The binder covers a largely hydrophobic surface of a bacterial SDR family oxidoreductase, where an exposed strand edge runs between helices. It is a 63-residue minibinder that pairs a strand with this edge and rests its own helices on either side.

Target sequence: MGVNVKGVFLMSKHAIPTMLNGGVIVNSGSGWGLVGGLNAASYCASKGAVVQLTRAMALDHAKQGIRVNCICPGDIDTPLLMNEADQLMVNRDAFRAAAANRPLGRIGTPKDVAQSVLYLASKAAEFVTGTTLVVDGGGLAGSTS

Starting binder: MSESTRERVERILEEYKGRGPVVVFRLDDVPLDDESIEELRREIGEGKFIVFTKEDIEEYARE

Computed backbone of the complex, before any changes:
Amino acid sequence: MGVNVKGVFLMSKHAIPTMLNGGVIVNSGSGWGLVGGLNAASYCASKGAVVQLTRAMALDHAKQGIRVNCICPGDIDTPLLMNEADQLMVNRDAFRAAAANRPLGRIGTPKDVAQSVLYLASKAAEFVTGTTLVVDGGGLAGSTS
Amino acid sequence: MSESTRERVERILEEYKGRGPVVVFRLDDVPLDDESIEELRREIGEGKFIVFTKEDIEEYARE
């Protein structure tokens, strides 16, 4: 996990000089960069570092016209997720229904993630830098109790 | 003869120099499937959209 943070920093360092006329960086975060998870200390620390790296880069390069943000997807419906259901001997529809147990009532899709990236890259987000955008249908928004 | 991952990454970045690119760093298996990536490339602009994978990032860090 430390190697991934170093890699993003180094690649961002080389990319930023090439973006002399502005640009947009979207870092790959996680909800576990914002909250903790059981048995995931190294992962949470790594993702927490990505969140803070995002903020620091956004501040350092704003005057260059460069916006830097972090996207944090939740559960997303992919073939690999369905293969996991098969391996657990769980009906795929039941597995998908359990993953849909979130405020918006459905599992996310790759298109949901892509639309959020597109937003962050677009003119609609011109005043948005240094933020995290959680794409999880409300999964981390809070508790009902 | 073959180009290392680091050399490839640096060549790509140099090609996009000055274009105001949109760069996505995929540290994990961020679930952007091939169809979604091509849609992003079309909407953002073919000459502006760069995606670096987890493998690209890890190999770059190793030097």

All structures are computed, and each gain, loss or preservation of binding is a prediction rather than a measurement. Each variant is built from, and compared with, the working design, the best so far. Mutations are always in the binder, and target residues are identified as such.

## R26M

R26, on the binder's first strand, only grazes target S28. Replacing it with methionine is predicted to strengthen binding, and the mutation is kept. M26 is equally peripheral, although binder E10 now meets target H14. The local contacts do not explain the gain.

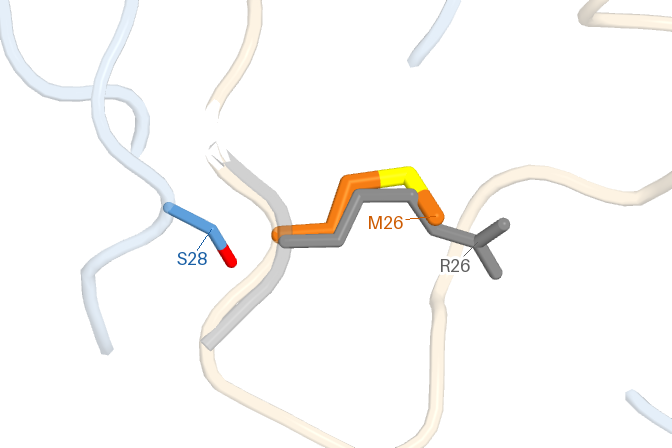
R26M beside target S28, with the old side chain gray, the new one orange and target residues blue. Here and below, any dashes link polar atoms that lie close in one sampled model; only those that persist from model to model count as bonds in the text.

## M26S

Serine next replaces M26, which lies lightly against target S28. This variant is predicted to bind worse, so methionine stays. S26 makes the same faint contact, but binder V23 and I44 lose target M19 and A121, suggesting an indirect effect on how the binder sits.

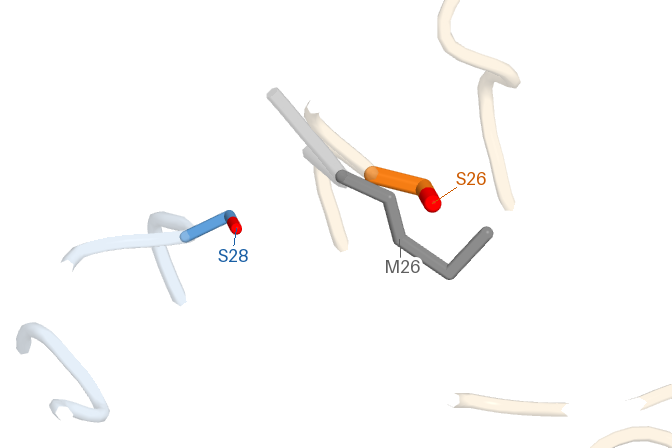
M26S beside target S28.

## E14D

E14, in the first helix, brushes target T18. Shortening it to aspartate is predicted to be neutral and is not adopted. D14 hydrogen-bonds to target H14, apparently with little net benefit.

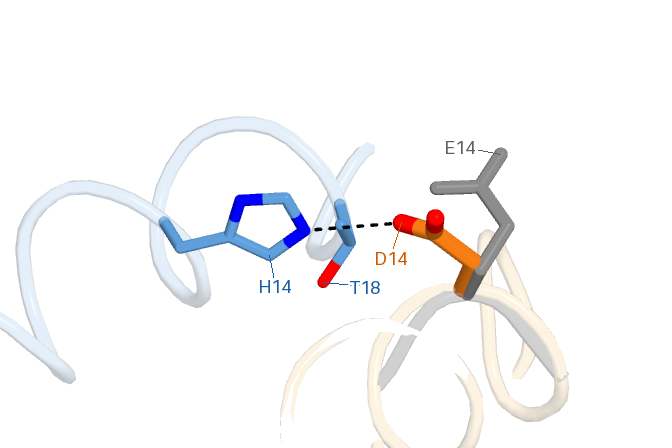
E14D with target H14 and T18.

## L27D and E58D

Loop residue L27 rests against target N4, V8 and V50, while E58 in the third helix skims target N4. With aspartate at both positions, the design is predicted to bind better, and both are carried forward.

D27 touches target V3, forms a backbone hydrogen bond with target S28 and takes over binder D28's salt bridge to target K47. D58 hydrogen-bonds to target N4. Short acidic side chains plausibly suit these polar partners, though their contributions cannot be separated.

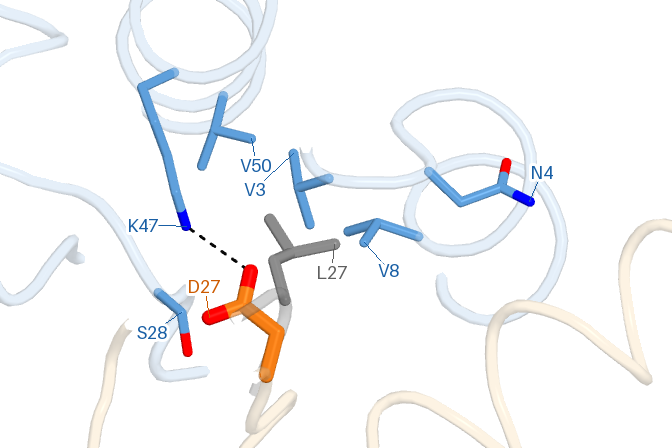
L27D among target V3, N4, V8, S28, K47 and V50.

## D28E

D28, now lying against target L80, is lengthened to glutamate. The model finds binding essentially unchanged, and aspartate remains. E28 keeps both the charge and the contact, which probably explains the tolerance.

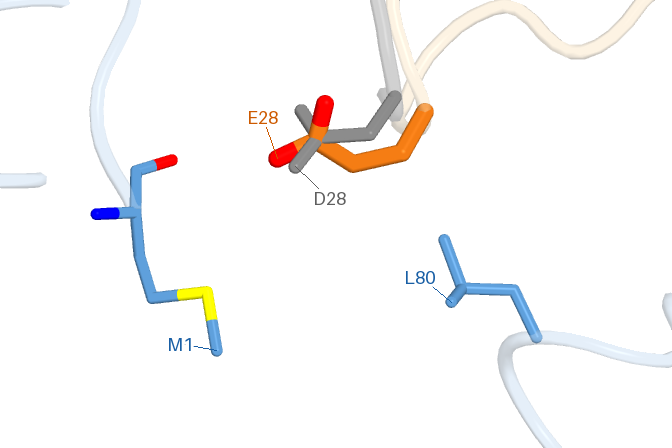
D28E with target M1 and L80.

## E10K, V22N and D28Y

E10 lightly touches target H14, strand residue V22 sits against target V24 and A121, and D28 meets target L80. Together, these mutations are predicted to be deleterious and are discarded.

K10 has no stable partner, Y28 shifts to target V3 and N4, and N22 hydrogen-bonds to target V24 through the backbone but loses the valine's packing. A polar amide may suit that hydrophobic patch poorly, but no mutation is tested alone.

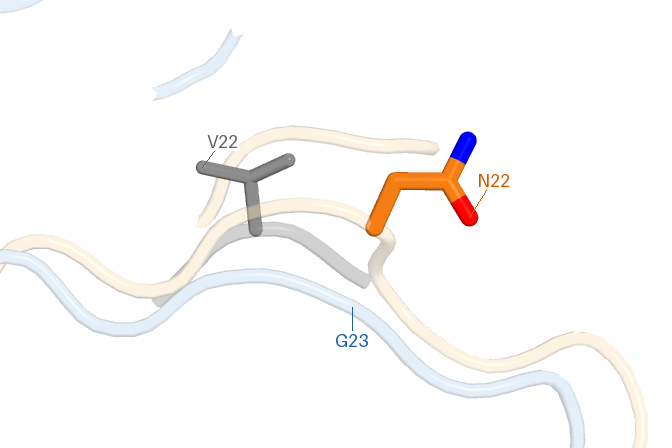
V22N near target G23, with the old binder superposed on the new pose.

## L13V, P21K and L40Y

L13 in the first helix contacts target H14 and A15. P21, just before the strand, lies on target M19 and hydrogen-bonds to the backbone of target V24. L40 in the second helix covers target A114, V117 and L118. The variant is predicted to bind far worse and is dropped.

V13 shifts to target T18, K21 loses the packing and backbone bond, and Y40 retains only target L118. Disturbing several hydrophobic sites at once probably accounts for the large loss.

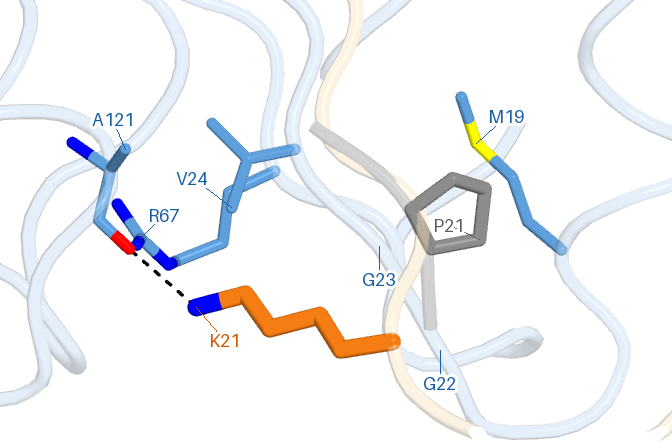
P21K with target M19, G22, G23 and V24.

## D28S and L32D

In the loop after the strand, D28 touches target L80, and L32 lies over target V113 and A114. Changing both is predicted to weaken binding, so neither mutation is retained. S28 scarcely reaches its partner, and D32 makes no lasting contact. A carboxylate is a poor substitute for leucine on nonpolar ground, a likely but unisolated cause.

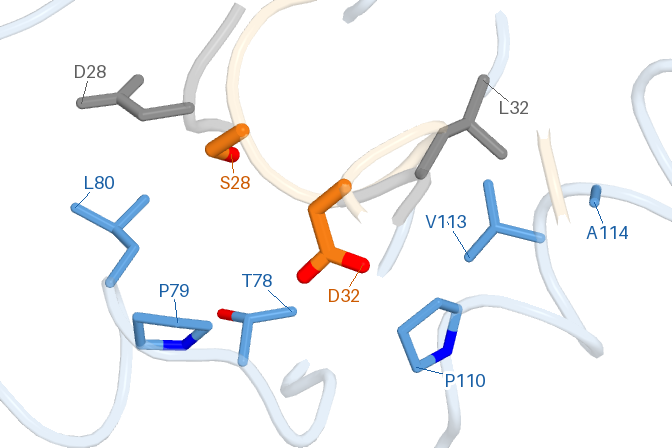
L32D and D28S with target L80, P110, V113 and A114.

## V22L, V23L and L32G

V22 contacts target V24 and A121, while V23 touches target M19 and pairs with the backbone of target V24 and V26. L32 covers target V113 and A114. By the model, this variant is much less likely to bind, and it is set aside.

L22 now meets target M19 and L23 meets target A121, losing position 23's backbone bonds, which suggests a displaced strand. G32 has no side chain to cover its patch. Either disruption could contribute.

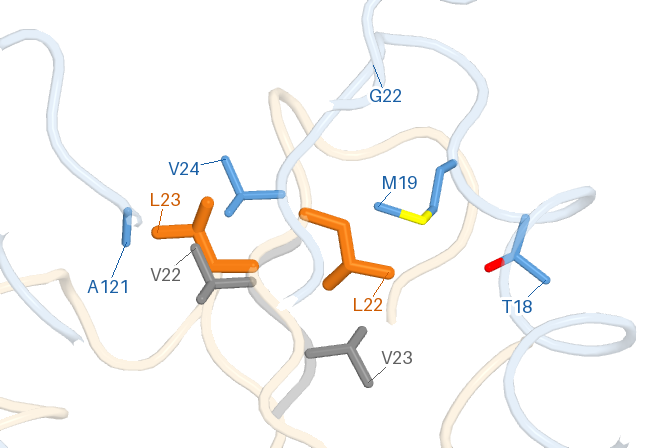
V23L and V22L with target M19, V24 and A121, the old binder superposed on the new pose.

## K17R, G20N and V23I

K17 ends the first helix against target T18 and L20, loop residue G20 skirts target N21 to G23, and V23 pairs with the target strand beside M19. The combination is predicted to be beneficial and becomes the working design.

R17 and I23 preserve their predecessors' contacts, while N20 adds a hydrogen bond to the backbone of target N21. That bond may help, as may isoleucine's larger, still β-branched side chain, but neither is isolated.

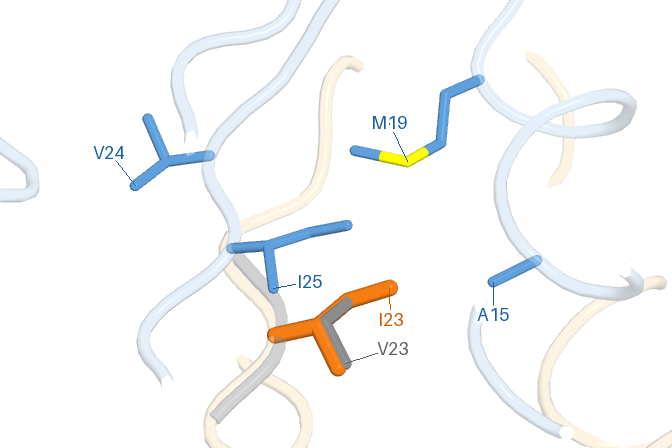
V23I with target A15, M19, V24 and I25.

## R17G

R17, resting on target T18 and L20, is reduced to glycine. The resulting design is predicted to bind better, and G17 is kept. It touches the target only lightly, but binder L13 gains a backbone hydrogen bond with target T18, and binder E14 bonds to target H14. Removing the side chain may let the helix settle closer.

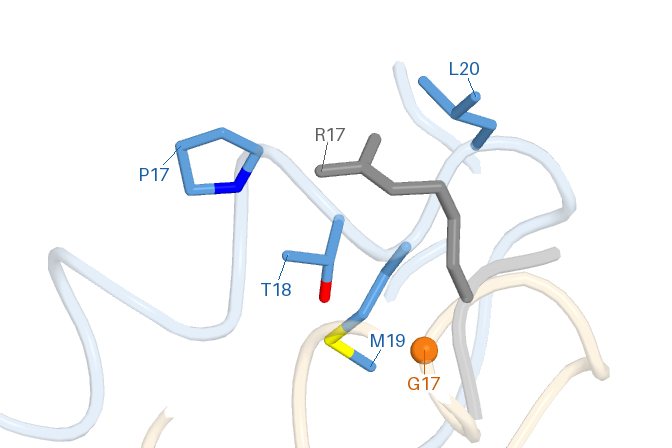
R17G with target P17, T18, M19 and L20.

## E10Q and P21Y

E10 lies against target H14, while P21 contacts target M19 and V24. Mutating the pair is predicted to weaken binding greatly, and the working design stands.

Q10 draws back from the histidine. Y21 keeps proline's contacts and adds a hydrogen bond to target T18, yet binder L13, E14 and N20 lose theirs. The new bond apparently cannot offset these losses.

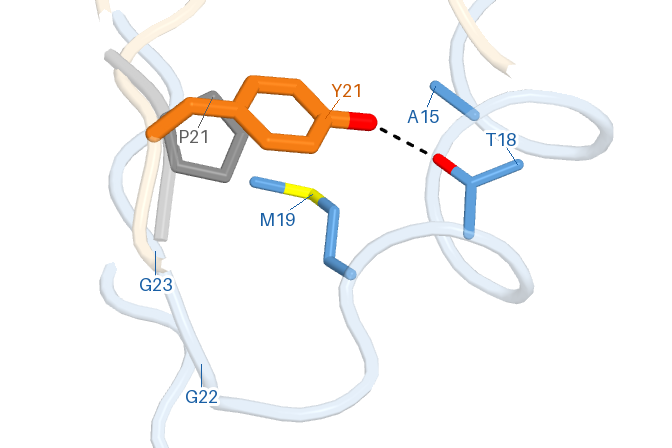
P21Y with target A15, T18, M19, G22 and G23.

## P21I

P21, with its contacts to target M19 and V24, now changes alone to isoleucine. The mutation is predicted to be strongly deleterious and is rejected. I21 keeps both contacts, but binder N20 loses its bond to target N21. Since the lysine and tyrosine variants also fare badly, proline's ring probably matters by holding the loop in shape.

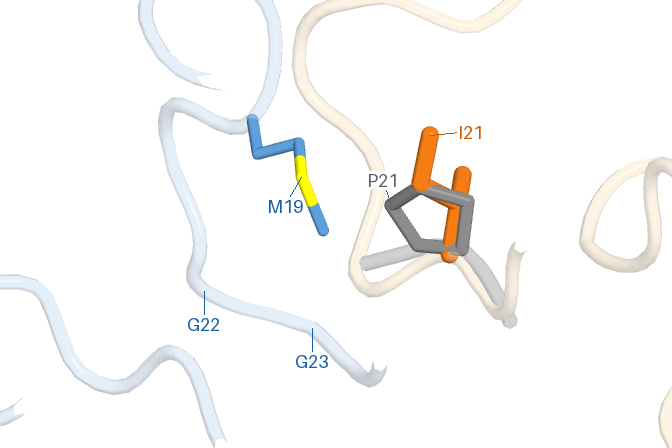
P21I with target M19, G22 and G23.

## I23F, D27G and Y60T

I23 pairs with the target strand beside M19, D27 forms a salt bridge with target K47, and Y60 in the third helix covers target L10 and M11. This variant is predicted to bind far worse and is not pursued.

F23 additionally reaches target A15 and I25, while binder L13 loses target H14 and A15, possibly through crowding. G27 gives up the salt bridge, and T60 keeps only target M11. Any of these could be responsible.

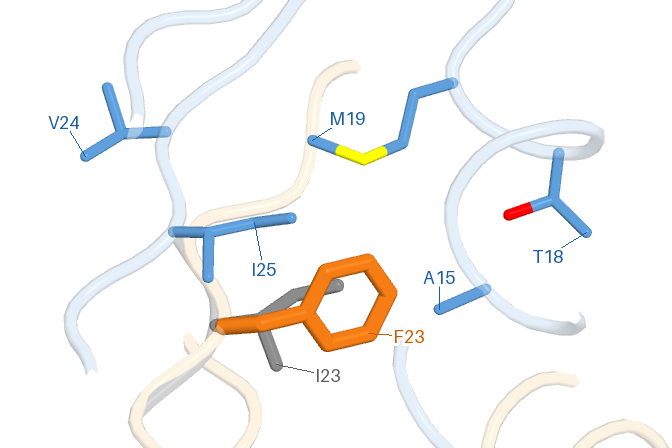
I23F with target A15, T18, M19, V24 and I25.

## F25L

F25 projects from the strand onto target V8, M11 and I25, and its backbone pairs with target V26 and S28. Leucine here is predicted to weaken binding, so phenylalanine stays. L25 preserves the pairing but loses target I25, suggesting that it underfills the pocket.

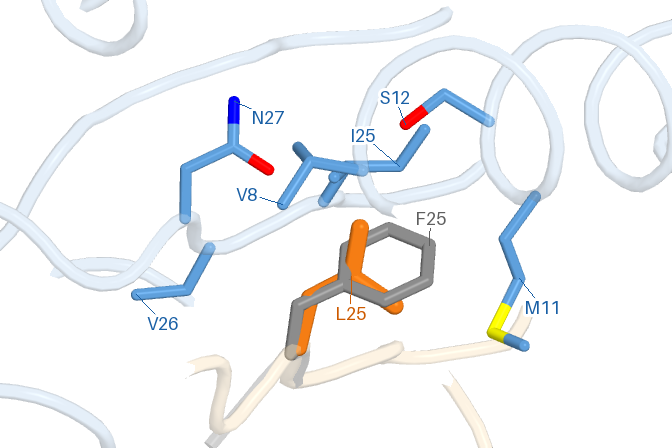
F25L with target V8, M11, S12, I25 and V26.

## F25V

Valine is placed at the same position, where F25 spans target V8, M11 and I25. The design becomes much less likely to bind, by the model, and is discarded. V25 retains the backbone bonds but packs against target V8 alone. The trend from phenylalanine through leucine to valine suggests that this pocket needs hydrophobic volume.

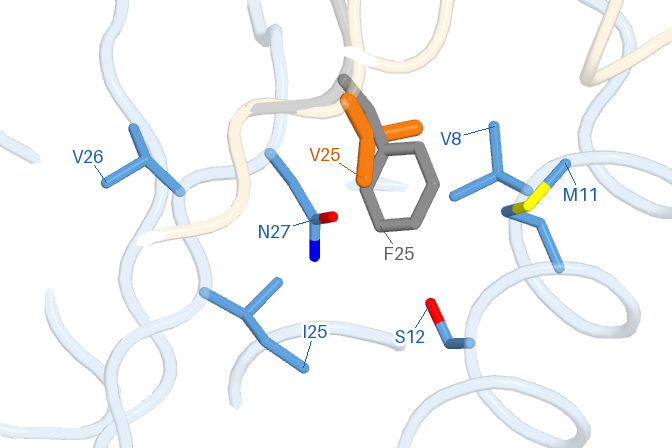
F25V with target V8, M11, S12, I25 and V26.

## What the target asks of a binder

The best design overall is the R17G variant, which differs from the start by K17G, G20N, V23I, R26M, L27D and E58D. It is predicted to bind far better than the starting design, with a confidently modelled interface.

Final binder: MSESTRERVERILEEYGGRNPVIVFMDDDVPLDDESIEELRREIGEGKFIVFTKEDIDEYARE

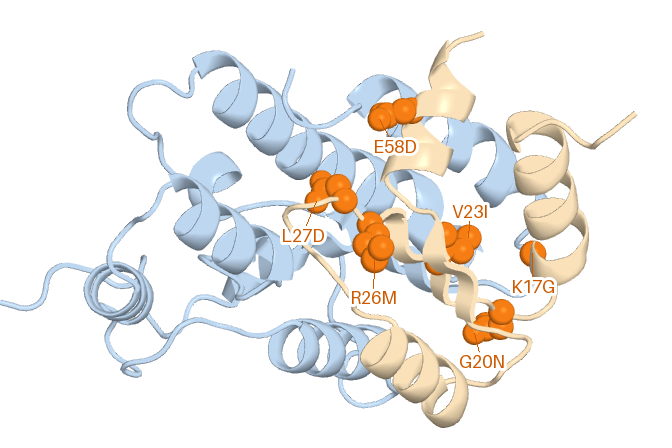
The final complex, with the target pale blue, the binder pale orange and side chains that differ from the start as orange spheres.

The predictions favor a binder strand paired with target V24, V26 and S28, entered through proline at position 21 and anchored by a large aromatic side chain at 25. Single mutations also support glycine at 17 and methionine at 26, while positions 14 and 28 accept either acidic residue.

Combined mutations, which are weaker evidence, favor β-branched hydrophobic residues at 22 and 23, leucines at 13, 32 and 40, and tyrosine at 60. At the polar margins they favor N20, D27 and D58, facing target N21, K47 and N4 respectively. The predictions argue against replacing P21, shrinking F25, or putting polar residues or glycine over the hydrophobic patches at target V24 and V113.